# Mutating a nanobody against a cold shock domain protein

The target is a cold shock domain-containing protein from the Terrabacteria group.

Target sequence: MARGKIKRIFAERGYGFIRLEDNSEVFFHRSSVKDTAFESLAEGQEVEVQVQSAARGPRASEVKPVQEQSRT

Starting nanobody, numbered sequentially along the chain: QVQLQESGGGLVQAGGSLRLSCAASGSTSSIDYSGWYRQAPGKEREFVAGIDSDGMTDYADSVKGRFTISRDNAKNTVYLQMNSLKPEDTAVYYCAVARISYSGRTGYYAGIHEYWGQGTQVTVSS

The predicted pose of the binder on its target:
Amino acid sequence: MARGKIKRIFAERGYGFIRLEDNSEVFFHRSSVKDTAFESLAEGQEVEVQVQSAARGPRASEVKPVQEQSRT
Amino acid sequence: QVQLQESGGGLVQAGGSLRLSCAASGSTSSIDYSGWYRQAPGKEREFVAGIDSDGMTDYADSVKGRFTISRDNAKNTVYLQMNSLKPEDTAVYYCAVARISYSGRTGYYAGIHEYWGQGTQVTVSS
Repeated sequence: MARGKIKRIFAERGYGFIRLEDNSEVFFHRSSVKDTAFESLAEGQEVEVQVQSAARGPRASEVKPVQEQSRT
Repeated sequence: QVQLQESGGGLVQAGGSLRLSCAASGSTSSIDYSGWYRQAPGKEREFVAGIDSDGMTDYADSVKGRFTISRDNAKNTVYLQMNSLKPEDTAVYYCAVARISYSGRTGYYAGIHEYWGQGTQVTVSS
């Protein structure tokens, strides 16, 4: 699991982008969101991310809130 | 560059079933996300179901257990199987797809391109 912050959410579309600690950016789909509702996520929120390598670039296979942080 | 054609809508009795199809043509090999949305008269368009390129699915709470999204990559078609239909499911149903661009070889986000169908009417009578 990598650590990152949500850069942008397109709430009506059901996807967004996360900036990882290595400055890369990954796409996530709402179906990859775990342990919380997609609608509760906010831009700037810290998340843990499972990153999968793909031919078109890195992408999130799992996104969940940082467990030790207060809720956002 | 991607054209979408929905089909399968119509009039159905409550408790019945319909299967919607969304056939994609054009540059379909790079679609990262496909989804179904609906808009009832006087209401905002809402998410119904989505499927990503890995086959992971998600559903609105109001349709979980009744609707199933699936994809046939050989036909470039996304399906929505709608069972146990209720009058509240009455709406125009839209399919949409998204393609993500990354800049060069850096992995930085470069853009997202969305393509929408024209919609198909589903009417559930009581």

All structures and binding effects here come from computation, not from experiment.

## Trial 1: p.Asp52Tyr and p.Ser53Val

What happens when two polar CDR2 residues become more hydrophobic? The nanobody's Asp52 grazes the target's Ser31, Ser32 and Arg59, while Ser53 hydrogen-bonds to that arginine.

The modelled interface deteriorates, and the starting design remains the parent sequence. No reliable pose emerges. Valine cannot make serine's side-chain hydrogen bond and tyrosine may crowd this polar patch, so either could be responsible.

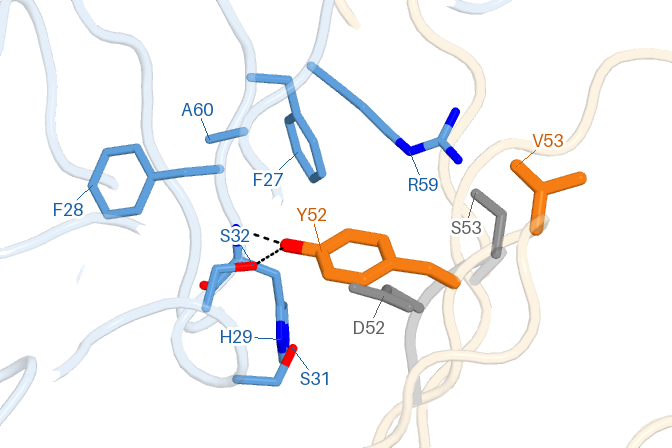
p.Asp52Tyr and p.Ser53Val near the target's Ser31, Ser32 and Arg59, with old side chains in gray, new ones in orange and target residues in blue. Here and below, any dashes link polar atoms that lie close in one sampled model; the text goes by what most predictions agree on, which may be fewer bonds.

## Trial 2: p.Gly107Lys and p.Tyr108Arg

How do two positive charges fare in CDR3? Gly107 only brushes the target's Glu25, and Tyr108 lightly touches Asn23 and Glu25.

The pair is predicted to stabilize the complex and enters the parent sequence. Lys107 packs against the target's Ser24 and forms a backbone-to-backbone hydrogen bond with Glu25. Arg108 lies against the target's Arg19 and Glu25 and hydrogen-bonds to the backbone of Asn23.

Elsewhere, the salt bridge to the target's Arg59 passes from the nanobody's Asp54 to Asp32, and Tyr109 gains contact with the target's Val26. Closer pairing with this target strand probably outweighs the repulsion between Arg108 and Arg19, though neither mutation can be credited alone.

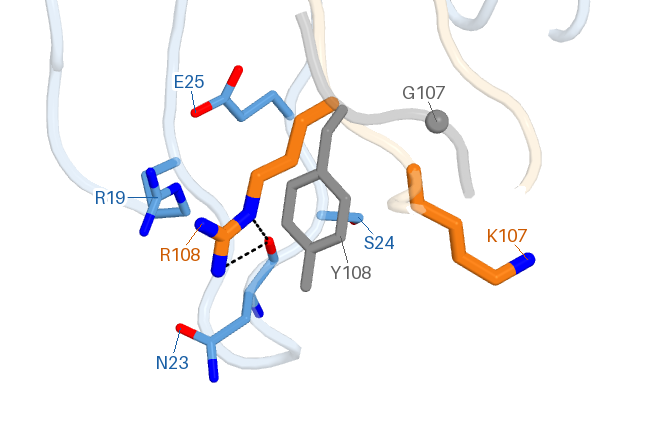
p.Gly107Lys and p.Tyr108Arg beside the target's Arg19, Asn23, Ser24 and Glu25.

## Trial 3: p.Ser53Asp and p.Tyr102Ser

What comes of adding an acid to CDR2 and removing a ring from CDR3? Ser53 hydrogen-bonds to the target's Arg59, and Tyr102 rests on its Gly57 and Pro58.

The variant is inferior by the score and is dropped. Its placement on the target is uncertain. Aspartate could in principle pair with Arg59, but serine probably cannot replace the broad surface that tyrosine lays against glycine and proline.

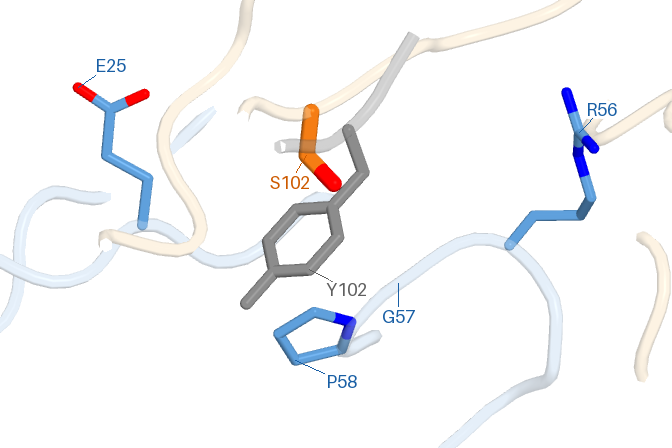
p.Tyr102Ser, overlaid on the parent's pose, near the target's Arg56, Gly57 and Pro58.

## Trial 4: p.Ser30Asn and p.Ile100Asp

How does the complex respond to an amide in CDR1 and an acid in CDR3? The nanobody's Ser30 skims the target's Arg56, while Ile100 packs against Phe17 and Phe27.

The modelled interface deteriorates sharply, so the parent sequence stays. There is no dependable pose to inspect. Burying a charge against phenylalanines costs it its water, which makes Asp100 the likelier culprit, although Asn30 is not tested separately.

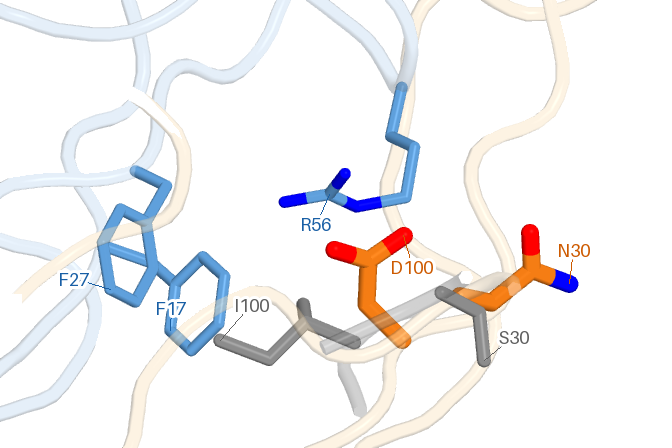
p.Ser30Asn and p.Ile100Asp with the target's Phe17, Phe27 and Arg56.

## Trial 5: p.Tyr33Trp and p.Tyr102Lys

What if one tyrosine grows and another becomes a cation? Tyr33 in CDR1 packs on the target's Tyr15 and His29 and hydrogen-bonds to His29 and the Arg13 backbone. Tyr102 covers the target's Gly57 and Pro58.

These mutations are predicted to destabilize the complex and are discarded. With no settled pose, the reasons are guesses: tryptophan may be too bulky, and lysine brings positive charge toward a region bearing the target's Arg56 and Arg59.

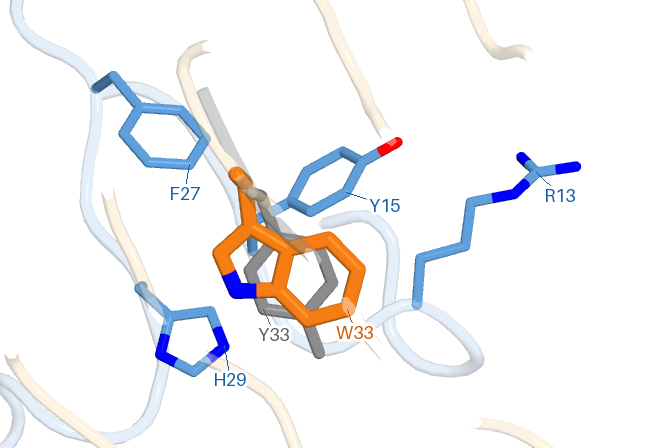
p.Tyr33Trp among the target's Arg13, Tyr15, Phe27 and His29.

## Trial 6: p.Ile100Leu

Does it matter where a side chain branches? Ile100 in CDR3 sits against the target's Phe17 and Phe27.

The leucine variant is superior by the score and becomes the parent sequence. Leu100 packs on Phe27 and gains no partner, so the contacts do not explain the result. Branching farther from the backbone may simply fit this aromatic surface more comfortably.

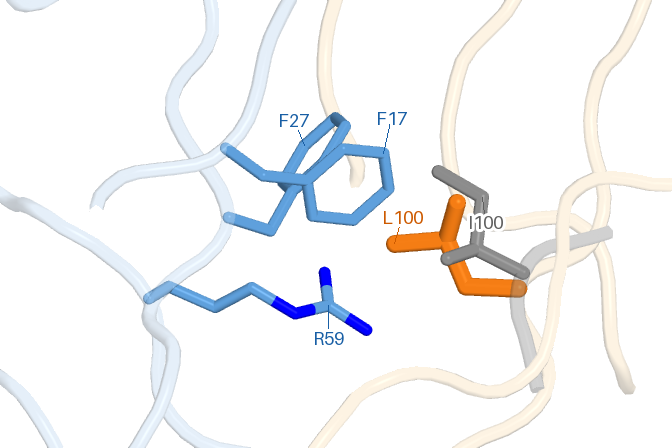
p.Ile100Leu beside the target's Phe17, Phe27 and Arg59.

## Trial 7: p.Ser53Asp and p.Tyr102Thr

How does Asp53 fare alongside threonine at 102? Ser53 now makes only glancing contact with the target's Arg56 and Arg59, while Tyr102 packs along Arg56, Gly57 and Pro58.

A large destabilization is predicted, and neither mutation is kept. The nanobody finds no convincing position. Threonine, like serine, probably covers too little of the target loop, but Asp53 accompanies both and may share the blame.

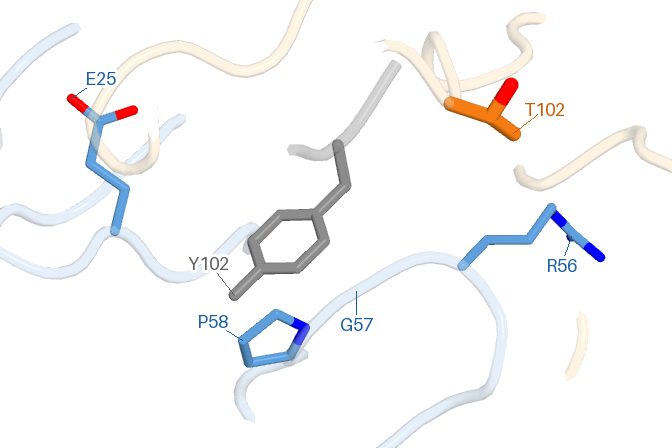
p.Tyr102Thr, superimposed on the parent's pose, by the target's Arg56, Gly57 and Pro58.

## Trial 8: p.Tyr102Val and p.Glu114Ile

What do branched hydrophobic residues do at these CDR3 sites? Tyr102 lies along the target's Arg56, Gly57 and Pro58. Glu114 packs against the target's Arg13, forms a salt bridge with it and hydrogen-bonds to Tyr15.

By the score this variant is far inferior, leaving the parent sequence unchanged. No trustworthy pose results. Isoleucine can make neither of glutamate's polar bonds, and valine lacks tyrosine's flat face, so both sites plausibly suffer.

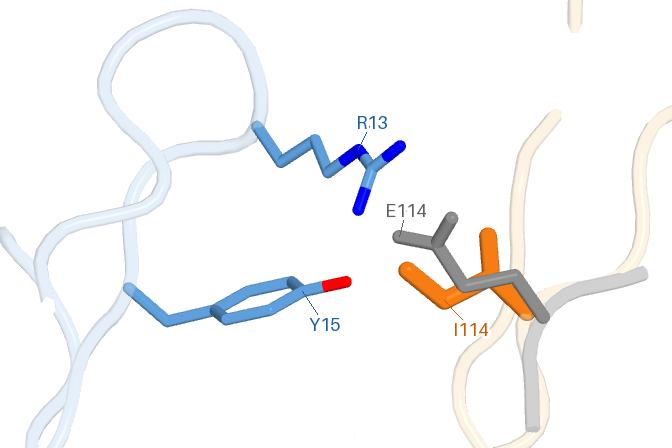
p.Glu114Ile, laid onto the parent's pose, with the target's Arg13 and Tyr15.

## Trial 9: p.Tyr102Leu and p.Glu114Met

And with longer hydrophobic side chains at the same sites? Tyr102 again starts against the target's Arg56, Gly57 and Pro58, and Glu114 is bonded to its Arg13 and Tyr15.

The modelled interface deteriorates badly, and the pair is set aside. The pose is again unresolved. Methionine has roughly glutamate's reach without its charge, and leucine has bulk without a ring, suggesting that size alone is insufficient at one or both sites.

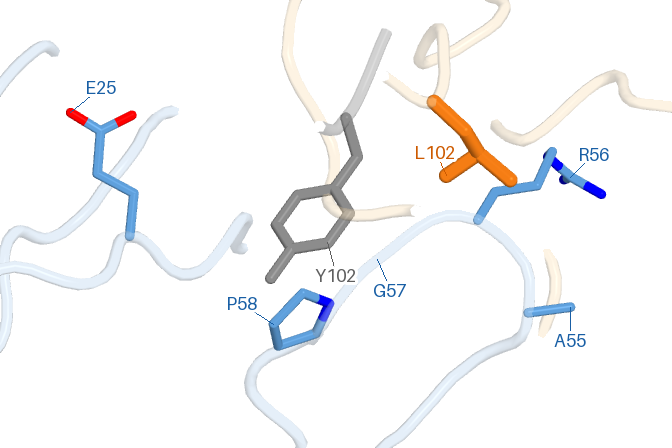
p.Tyr102Leu, placed on the parent's pose, near the target's Arg56, Gly57 and Pro58.

## Trial 10: p.Glu114Asp

What changes when the acid is one carbon shorter? Glu114 holds the target's Arg13 through packing and a salt bridge, and Tyr15 through a hydrogen bond.

The mutation is predicted to destabilize the complex, so glutamate stays. Asp114 keeps all those interactions, but the nanobody's Asp58 loses its packing on the target's Arg30, and Ala98 loses its packing on Tyr15. The shorter side chain may preserve its own bonds by pulling the nanobody slightly out of place.

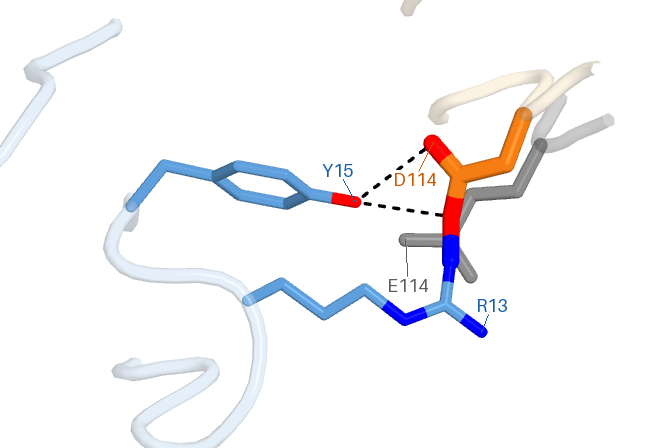
p.Glu114Asp facing the target's Arg13 and Tyr15.

## Trial 11: p.Asp58Tyr and p.Tyr102Ser

What follows when CDR2 gains a tyrosine and CDR3 loses one? The nanobody's Asp58 packs on the target's Arg30 and Ser31 and forms a salt bridge with Arg30. Tyr102 contacts the target's Arg56, Gly57 and Pro58.

The variant scores as greatly inferior and goes no further. No clear binding mode appears. Giving up a salt bridge and a ring together probably loosens separate parts of the interface.

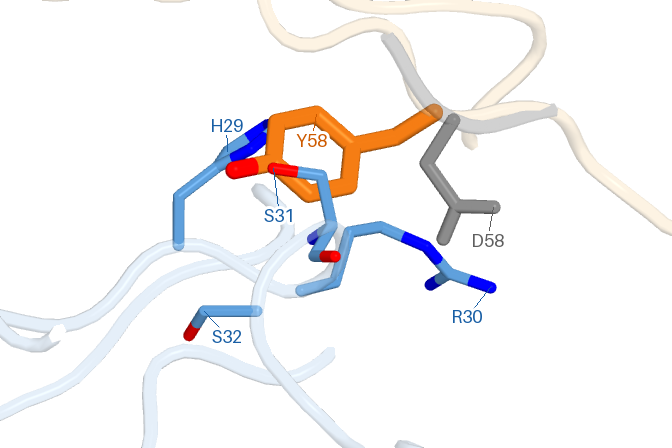
p.Asp58Tyr, overlaid on the parent's pose, beside the target's His29, Arg30, Ser31 and Ser32.

## Trial 12: p.Arg108Leu and p.Glu114Asp

How does a neutral residue at 108 combine with the shorter acid? Arg108 packs on the target's Glu25 and like-charged Arg19 and hydrogen-bonds to the Asn23 backbone. Glu114 engages the target's Arg13 and Tyr15.

The complex is predicted to be strongly destabilized, and the parent sequence stands. No firm pose is found. The loss exceeds that from Asp114 alone, suggesting that arginine's reach and hydrogen bonding are worth more than relief from the charge repulsion.

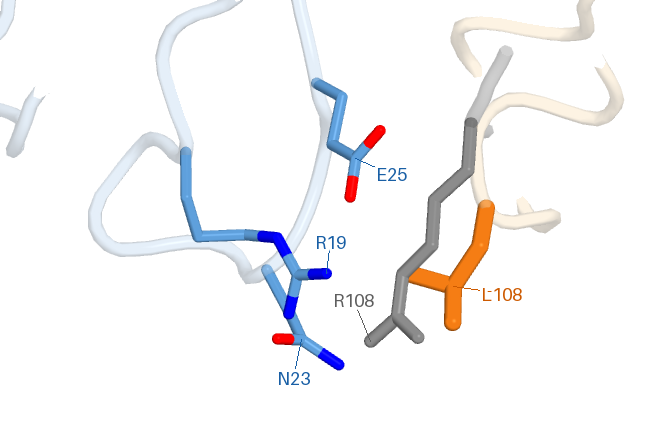
p.Arg108Leu near the target's Arg19, Asn23 and Glu25.

## Trial 13: p.Tyr33Ser and p.Ala98Leu

What happens when bulk moves from CDR1 to CDR3? Tyr33 packs on the target's Tyr15 and His29 and hydrogen-bonds to His29. Ala98 also touches Tyr15.

The modelled interface improves greatly, and both mutations join the parent sequence. Ser33 scarcely reaches His29, but Leu98 packs on both Tyr15 and Phe27. The nanobody's Asp52 gains a hydrogen bond to the target's Ser31, Ser30 packs on the target's Arg56, and framework Trp116 packs on its Arg13.

Removing the tyrosine may make room for leucine on the aromatic surface and let the nanobody settle closer. Neither mutation is tested alone, so the credit belongs to the pair.

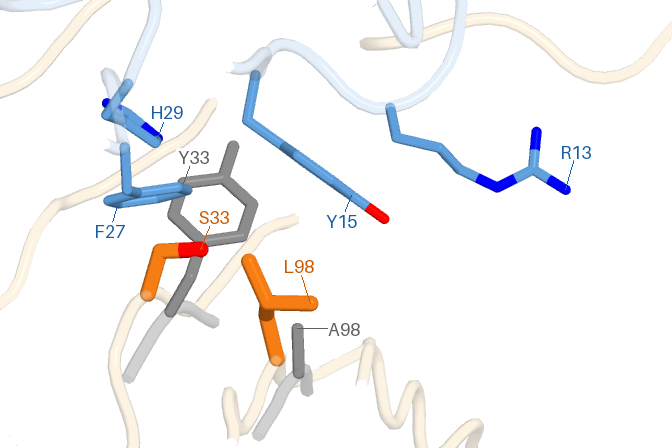
p.Tyr33Ser and p.Ala98Leu with the target's Arg13, Tyr15, Phe27 and His29.

## Trial 14: p.Ile112Gln and p.Glu114Asp

How does an amide at 112 fare with the shorter acid? Ile112 in CDR3 nestles against the target's Phe10, Tyr15 and Phe17, while Glu114 bonds to Arg13 and Tyr15.

This pair is far inferior by the score and is not retained. Its pose is too uncertain to read. Asp114 was already unfavorable in an earlier parent sequence, and polar glutamine probably adds a poor match for the aromatic cluster.

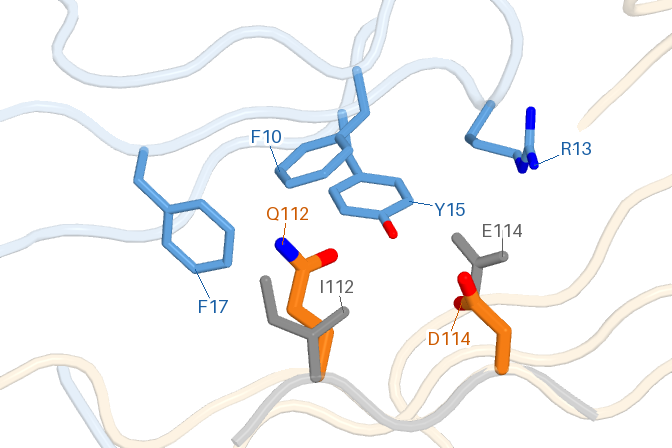
p.Ile112Gln and p.Glu114Asp, superimposed on the parent's pose, with the target's Phe10, Arg13, Tyr15 and Phe17.

## Trial 15: p.Met56Gly and p.Ile112Gln

What if Gln112 comes with a glycine in CDR2? The nanobody's Met56 only grazes the target's Ser31, while Ile112 packs on Phe10, Tyr15 and Phe17.

The modelled interface deteriorates steeply, so the parent sequence is kept. Again no reliable pose emerges. Gln112 is common to this trial and the previous one, which points to lost hydrophobic packing, though glycine could also make CDR2 too flexible.

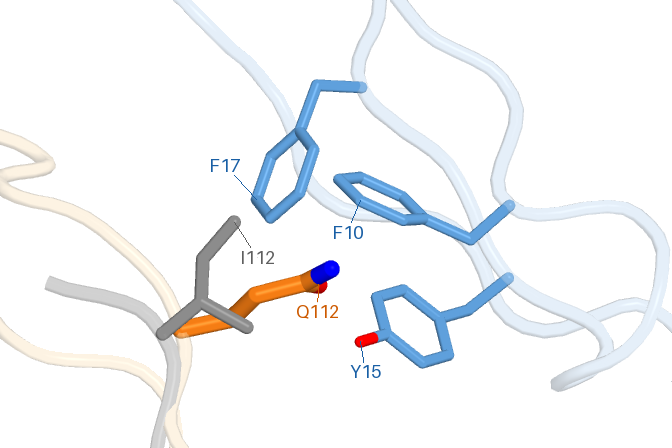
p.Ile112Gln, laid onto the parent's pose, against the target's Phe10, Tyr15 and Phe17.

## Trial 16: p.Gly50Lys and p.Asp52Asn

What does a more positive CDR2 do? Gly50 lies at the edge of contact with the target's His29. Asp52 packs on that histidine and hydrogen-bonds to the target's Ser31.

The mutations are predicted to destabilize the complex severely and are rejected. Lys50 and the nanobody's Asp58 now pack on His29, but Asn52 has no lasting target contact, and the nanobody's Ser30 loses its packing on the target's Arg56. Lysine may displace residue 52, and the added positive charge probably suits this arginine-rich surface poorly.

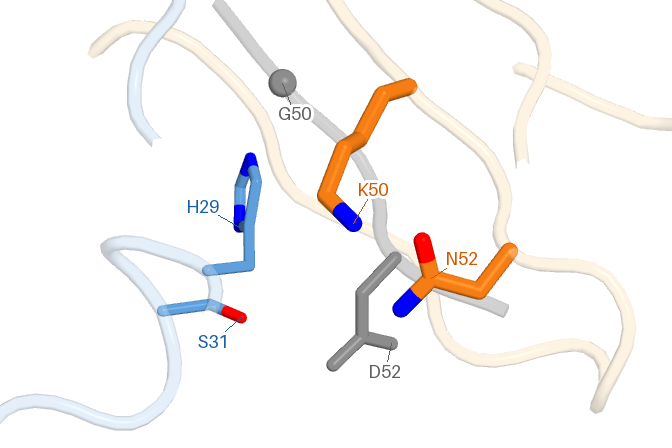
p.Gly50Lys and p.Asp52Asn near the target's His29 and Ser31.

## The resulting design

The best design comes from trial 13 and carries p.Tyr33Ser, p.Ala98Leu, p.Ile100Leu, p.Gly107Lys and p.Tyr108Arg. It is far superior to the start by the score, although its predicted interface is only moderately confident.

Final sequence: QVQLQESGGGLVQAGGSLRLSCAASGSTSSIDSSGWYRQAPGKEREFVAGIDSDGMTDYADSVKGRFTISRDNAKNTVYLQMNSLKPEDTAVYYCAVLRLSYSGRTKRYAGIHEYWGQGTQVTVSS

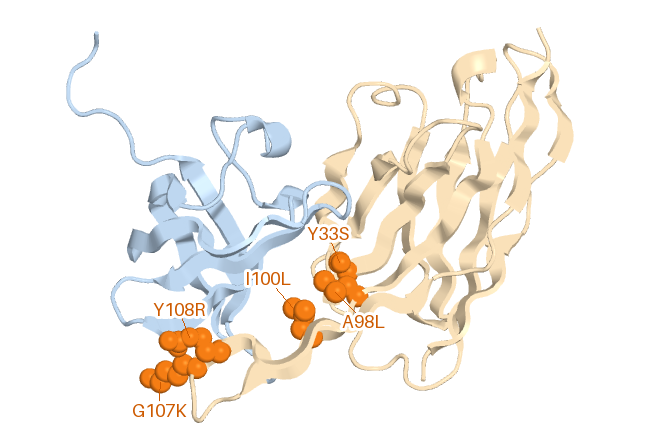
The final complex, with the target pale blue, the nanobody pale orange and side chains that differ from the start as orange spheres.

## What this target wants from a binder

The predictions favor hydrophobic side chains over the target's Phe10, Tyr15, Phe17 and Phe27, supplied here by Leu98, Leu100, Tyr109 and Ile112. Leu98 is favored together with a small residue at 33. Tyr102 covers the target's Arg56, Gly57 and Pro58, and every variant replacing it scores lower, though each carries a second mutation.

Around that core, the models favor acids facing the target's arginines: Glu114 at Arg13, Asp58 at Arg30, and Asp32 at Arg56 and Arg59. Glutamate's length appears to matter at 114, and Asp52 adds a hydrogen bond to the target's Ser31. The nanobody's favored positive charges are Lys107 and Arg108, whose backbone and side-chain contacts follow the target from Asn23 to Glu25.

The predictions argue against polar residues at nanobody positions 100 and 112, removing the ring at 102, shortening or neutralizing Glu114, giving up Asp58 or Arg108, and adding bulk or positive charge at 50 and 52. Most of these warnings rest on paired mutations, so they are firmer for the combinations than for any single residue.